Designing a minibinder against a DUF3016 protein

A surface that mixes hydrocarbon, charge and exposed backbone poses a problem: a binder must cover the nonpolar groups without stranding the polar ones. This site, on a DUF3016 domain-containing protein from Acetobacteraceae, combined a short strand, a partly hydrophobic helical patch and loops bearing arginines and aspartates.

Target sequence: MAVRLLRRMAPLAAAGLLLPSAPALAGVSVDFADPARFTDARLDGGGGARPDAPELLAIRRHLEALGARLPPGTALRVTVLDIDLAGRREPWRIDNPDLRVMTQATWPRIRLRYALVRPGGYPTDHPGHHPGEAPAVAEESVSDMAYLARARMARAGDRLWFEKAMLDDWFRQRFLR

Starting binder, 73 residues: DLFLEKAVKEFFKDNKGQKITIIKAEQKGDYAFISVLVVDDDDPKGENYLIINLKKDLKTGEIEVLAVKQKHK

In silico complex, binder last:
């Protein structure tokens, strides 16, 4: 007669609810995906960038500052996928190898992905929770072929003023109307 | 020259918090070259040298930017 051993294991309910920090009431967060592979992300013409490069910090800070213009409770997450700064170094110029030259052919380009999230998702009865506004997730190549014509409207001499002006226009068009 | 004055005003009209030094401004016919040093009040040791190449559009009188050369220290 075979001995039957029936063992029941009680399920262990791990009821650990780890709540993440509440998202910011309004804000932009910025990450850089593999900046060492970026096309031209350094003003000195080094190509890709370290994560702590001044150019990356300037772009992040600028985008984060734009977050104050978002409606309360709105979060925008931006992932920068590539940076091709305005202009080009001309290292063959022995007398001025450090100059960066901006021409009609060297317009700025930034490839990015973003996700726009409103708290509550799809509210039915409040203006801040518009039905039919799903979180936007998109990948775009942001560029400004007219950047030299717009130079008079930017804060001239600012580090990356062309890129900052381009991002201001893009941000307004996508998130502010 | 009114062209050079207009160009300088257009490029630096929103320069609050910056010290602008015009190093050289030259005009040859319809072309102008403006060399400037820009120092941001928030970074007084940083210097941004610009050379701005401009052309006056004969049809509109507007200023066209042909090129900008930049060296940031």
């Amino acid at each position: 007669m075979a001995v039957r051993l029936l063992r029941r294991m009680a399920p262990l309910a791990a009821a650990g609810l780890l709540l993440p920090s509440a998202p910011a009431l309004a804000g932009v967060s910025v990450d850089f995906a593999d900046p060492a592979r970026f096309t031209d992300a350094r003003l000195d013409g080094g190509g890709g960038a370290r994560p702590d490069a001044p150019e990356l910090l300037a772009i992040r800070r600028h985008l984060e500052a734009l977050g104050a213009r978002l409606p309360p409770g709105t979060a925008l997450r931006v992932t920068v996928l590539d940076i091709d700064l305005a202009g080009r170094r001309e290292p063959w110029r022995i007398d001025n190898p450090d100059l960066r030259v901006m021409t009609q052919a060297t317009w700025p380009r930034i490839r990015l992905r973003y996700a726009l999230v409103r708290p509550g998702g799809y509210p039915t009865d409040h203006p801040g929770h518009h039905p039919g506004e799903a979180p936007a997730v998109a990948e775009e190549s942001v560029s400004d072929m007219a950047y030299l014509a717009r130079a008079r409207m930017a804060r001239a001499g600012d580090r990356l003023w062309f890129e900052k002006a381009m991002l201001d226009d893009w941000f307004r068009q996508r998130f502010l109307r | 020259d009114l062209f050079l004055e207009k160009a300088v005003k257009e490029f630096f009209k929103d320069n609050k918090g910056q010290k602008i030094t015009i190093i050289k401004a030259e005009q040859k016919g319809d072309y102008a070259f403006i060399s400037v040093l820009v120092v941001d009040d928030d970074d007084p040791k940083g210097e941004n040298y610009l050379i701005i190449n401009l052309k006056k559009d004969l049809k509109t009188g507007e200023i066209e930017v042909l090129a900008v050369k930049q060296k940031h220290k």

All structures and binding outcomes here were computed, and none was measured. Each variant was built from the best design so far, called the parent, and compared with it.

1. Binder Q18, on strand 1, lay against target R155 and hydrogen-bonded to the backbone of A156. With Q18->N, the predicted interaction was essentially unaffected. The shorter amide bonded to the target's G157 backbone instead, perhaps an even trade. The parent was retained.

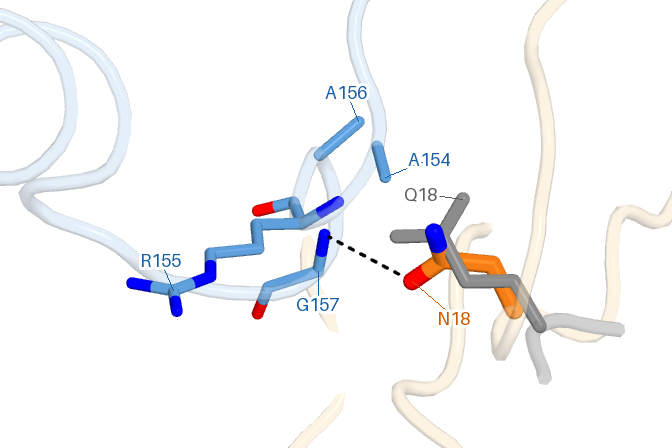
Q18->N near target R155, A156 and G157, with the old binder laid onto the new pose, the old side chain gray, the new one orange and target residues blue. These views use one predicted model apiece and draw its polar contacts as dashes; the discussion ignores those that don't recur across predictions.

2. F11->Y added a hydroxyl to a helix 1 ring that rested on target A151 and R152. It impaired modelled binding and was dropped. The tyrosine touched A151 and A156 but no longer R152, and losing that contact may have been the cost.

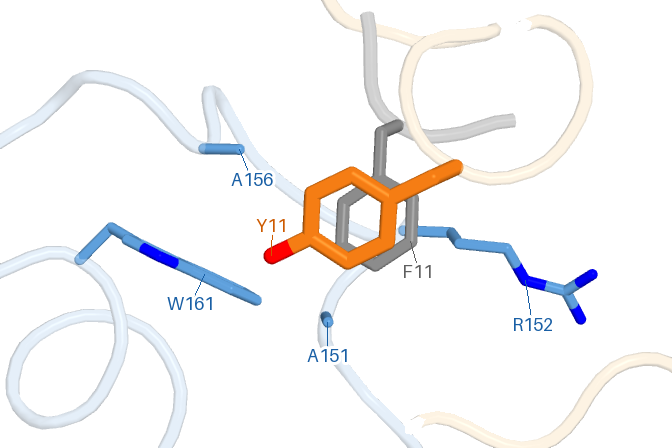
F11->Y with target A151, R152 and A156.

3. V65->Q replaced a strand 4 valine in contact with target L148. The mutant was expected to bind far less avidly and was rejected. Glutamine only grazed the hydrophobic patch, and binder K13 came near the like-charged target R152. A polar amide was probably a poor cover for leucine.

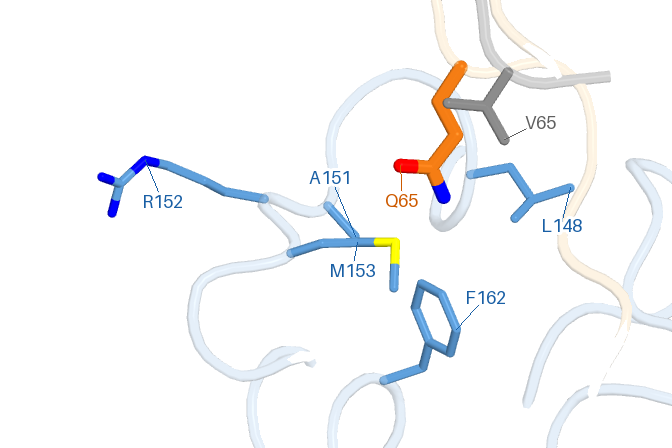
V65->Q with target L148, A151 and F162.

4. A67->N and V68->Y were made together on strand 4. The alanine had skimmed target M102 and T103, while the valine paired with M102 through its backbone. The computed interaction suffered, and neither was kept. Yet N67 met T103, and Y68 preserved the pairing while contacting M102, A151 and F162. Binder V38 and N48 lost contacts with target G157, so the added bulk may have shifted the fit.

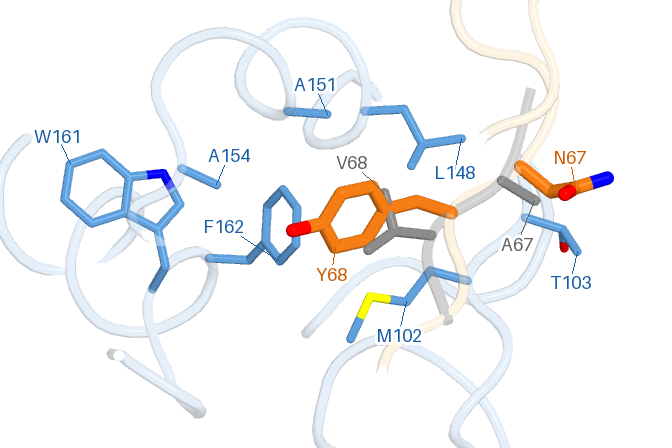
A67->N and V68->Y with target M102, T103, A151 and F162.

5. D14->P altered a loop residue at the fringe of target M153 and R155, and K71->Q removed a lysine salt-bridged to target D98. The pair severely impaired predicted binding and was discarded. No reliable complex emerged. Proline may have distorted the loop, or the lost charge may have mattered; the two could not be separated.

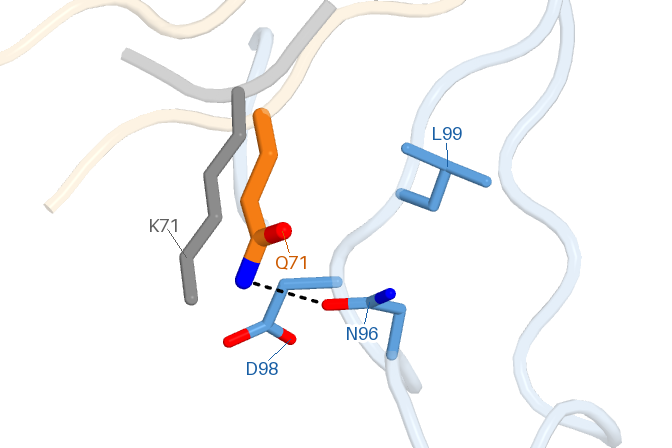
K71->Q with target N96, D98 and L99.

6. L50->Y enlarged a strand 3 residue that just reached target G157. This mutant was expected to bind much less avidly, so leucine stayed. Its placement on the target was too uncertain for contacts to explain the loss, though the ring may have lacked room.

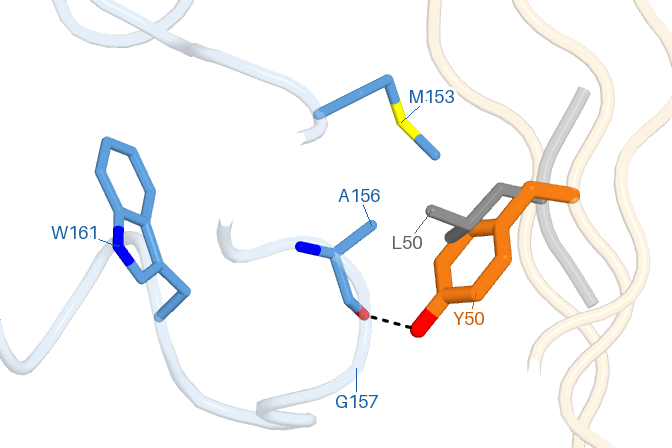
L50->Y with target M153, A156 and G157.

7. D14->E lengthened the loop acid that brushed target M153 and R155. The modelled interaction was about the same, and the parent stood. Glutamate remained peripheral, with only a glancing contact to M153.

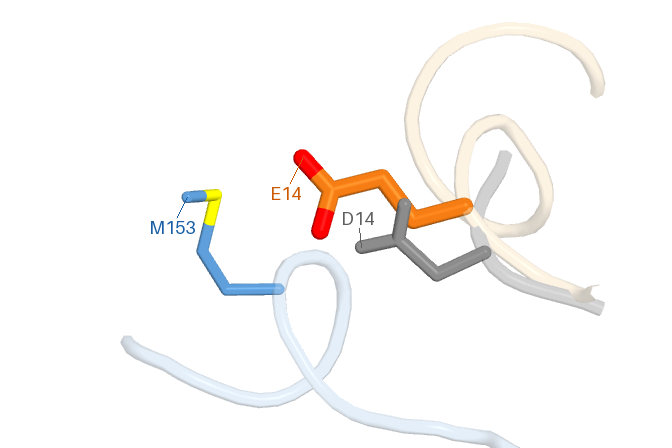
D14->E with target M153.

8. Binder D40, on strand 2, formed a salt bridge with target R155 but also sat near the negative D158. D40->S improved predicted binding and gave the new parent. Serine settled against target G157, binder F12 reached M153, and binder Q18 gained hydrogen bonds to the M153 and A154 backbone. A small neutral residue apparently let the target loop fit better, outweighing the lost salt bridge.

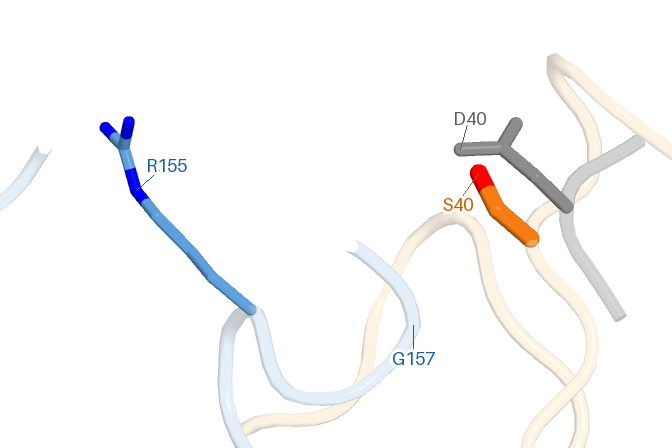
D40->S with target R155 and G157.

9. I52->M changed a strand 3 contact with target M153, while K69->E reversed a strand 4 charge that lay against target L99 and V101, near R93. The mutant was expected to bind about as well as the parent and was not adopted. Binder M52 still met M153, and E69 formed a salt bridge with R93 but left L99. Gains and losses may have cancelled.

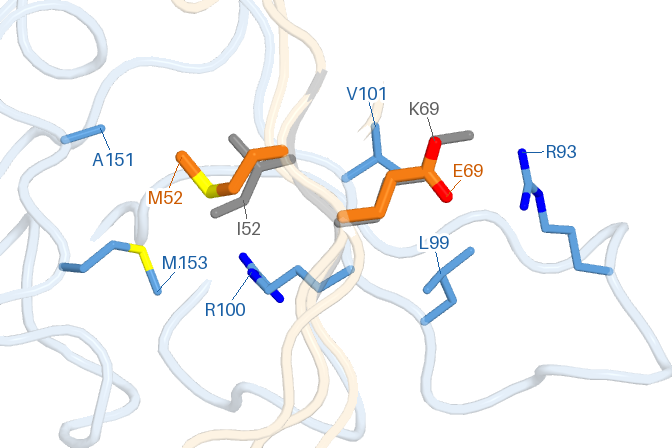
I52->M and K69->E with target R93, L99, V101 and M153.

10. Q18->L removed an amide now bonded to the backbone of target M153, A154 and G157, and V38->N replaced a strand 2 valine touching target A156 and G157. The predicted interaction suffered, and both were dropped. Each new residue made only faint contact. Leucine's side chain cannot hydrogen-bond and asparagine offers little nonpolar surface, so either could have been responsible.

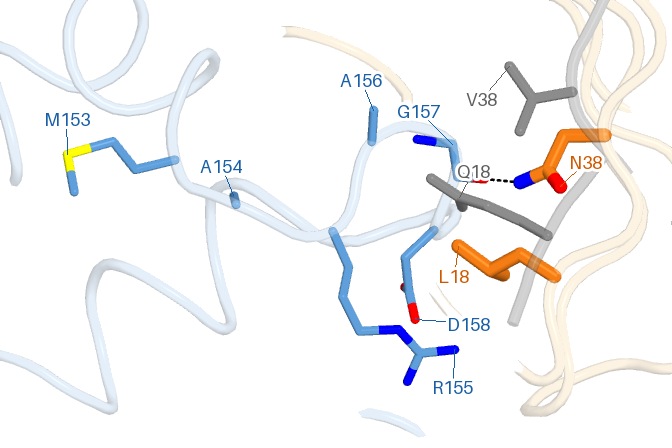
Q18->L and V38->N with target M153, A154, A156 and G157.

11. D14->E was tried in the serine-bearing parent, where binder D14 shared a backbone hydrogen bond with target A154. It had no appreciable effect on computed binding and was set aside. The bond gave way to marginal contacts with M153 and A154, suggesting that it had contributed little.

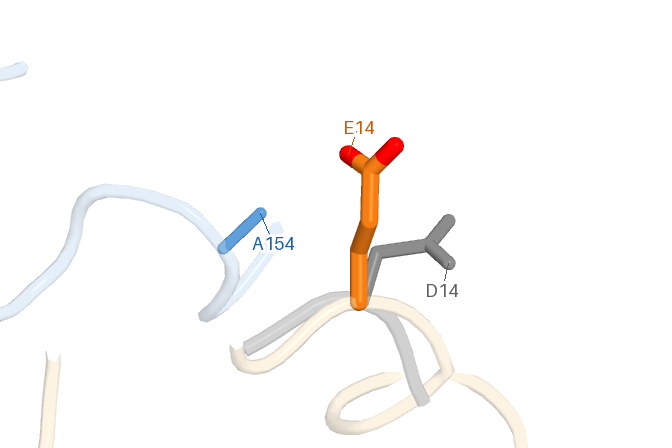
D14->E with target A154.

12. L66->V shortened a strand 4 residue loosely adjoining target M102, T103, Q104 and L148. The mutant was expected to bind just as the parent did, and leucine remained. Valine kept the same weak contacts, so this side chain probably carried little of the interface.

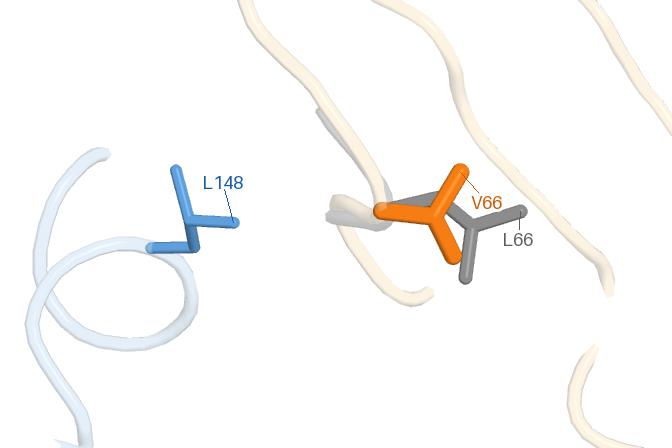
L66->V with target L148.

13. F11->R replaced the ring lying against target R152 and M153, and E64->A removed a strand 4 hydrogen bond to target Q104. The modelled interaction suffered, and the pair was rejected. Binder R11 scarcely reached R152, A64 had no lasting contact, and binder S40 and L50 also lost contacts. Repulsion between the arginines and the missing hydrogen bond were both plausible causes.

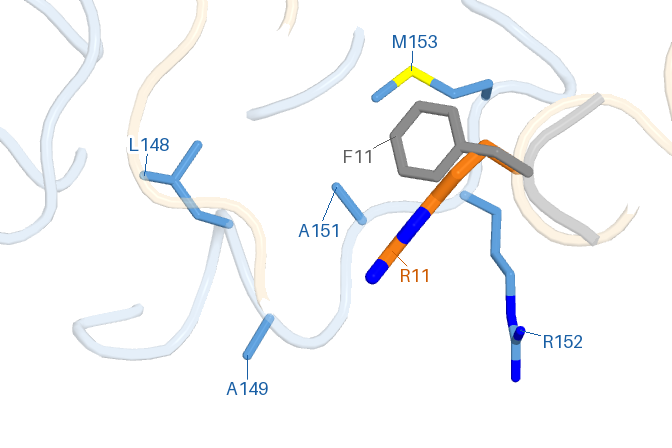
F11->R with target A151, R152 and M153.

14. K69->L and K71->R changed two strand 4 lysines, the first against target L99 and V101 near R93, the second against target D98. Together they improved predicted binding and were carried forward. L69 kept the nonpolar contacts without a positive charge beside R93, whereas R71 touched the target only lightly. Binder V68 gained contacts with target M102 and L148. Unlike the earlier glutamate, leucine relieved the repulsion while still covering L99, a plausible advantage, although neither substitution was tested alone.

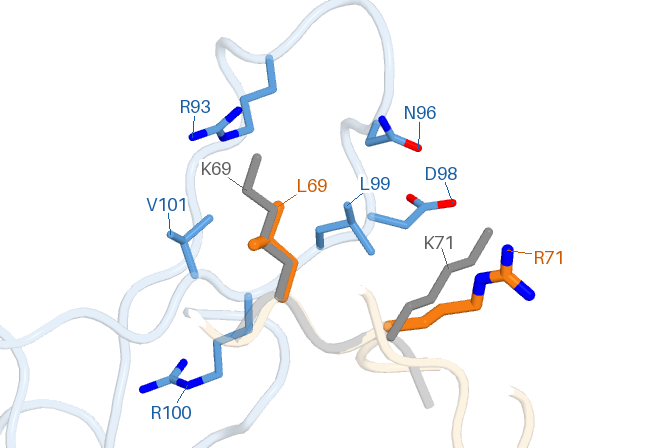
K69->L and K71->R with target R93, D98, L99 and V101.

15. K56->L replaced a strand 3 lysine that had no persistent contact with the target. The mutant was expected to bind far more avidly and became the parent. Leucine made no lasting contact either. Elsewhere, binder F12 and N15 engaged target R152 and binder D14 met M153, while binder V38 left A156 and G157. The effect was presumably indirect, perhaps through the seating of helix 1 and its following loop, but the contacts did not establish a cause.

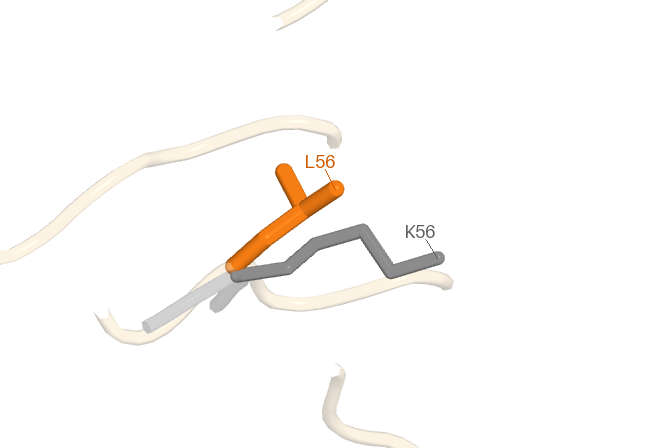
K56->L, with no target residue close enough to be drawn.

16. F11->Y was tried in this parent, whose phenylalanine rested on target R152. The predicted interaction was essentially unaffected, and phenylalanine stayed. Unlike in variant 2, tyrosine kept the R152 contact, which may explain its tolerance here. Binder D14 also gained a salt bridge to R152, without net benefit.

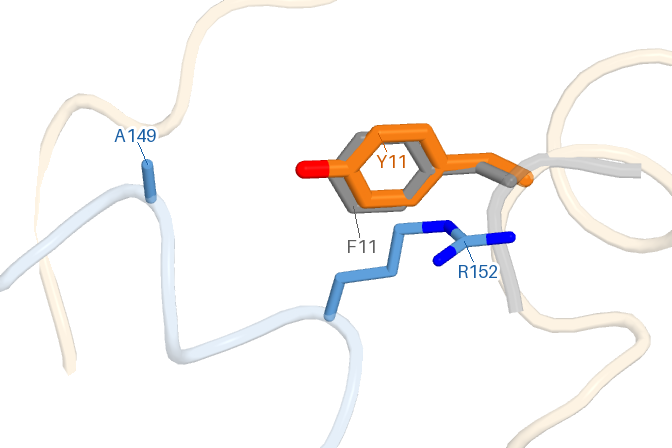
F11->Y with target A149 and R152.

The best design was variant 15, carrying D40->S, K56->L, K69->L and K71->R. It had a confidently modelled interface and was predicted to bind far better than the starting design.

Final binder: DLFLEKAVKEFFKDNKGQKITIIKAEQKGDYAFISVLVVSDDDPKGENYLIINLKLDLKTGEIEVLAVLQRHK

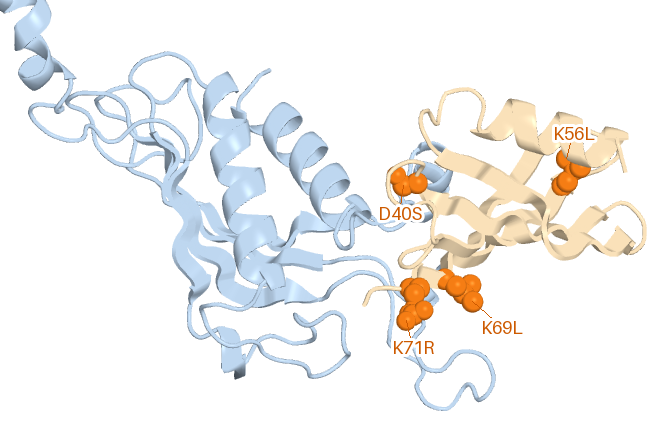
The final complex, with the target pale blue, the binder pale orange and side chains that differ from the start as orange spheres.

The predictions favored a binder whose strand 4 paired, through the backbone of V68 and Q70, with target M102 and R100. Along that strand, they favored modest hydrophobic side chains: binder V65 against target L148 and A151, V68 against M102 and F162, and L69 against L99. Polar contacts flanked these, from binder E64 to target Q104 and, in the final model, from binder R71 to target D98.

On the other side of the site, the preferred designs placed binder F11 and F12 against target R152, and offered the amides of binder N15 and Q18 to the backbone between target R152 and A156. Small, neutral serine was favored over aspartate at binder position 40, and leucine over lysine at position 56, away from the interface.

The predictions argued most clearly against glutamine at binder position 65 and tyrosine at 50. Proline at 14, arginine at 11, leucine at 18 and tyrosine at 68 were also suspect, though each was tried only alongside another substitution. Added salt bridges did not reliably improve modelled binding, which seemed to depend more on well-fitted nonpolar contacts and backbone hydrogen bonds.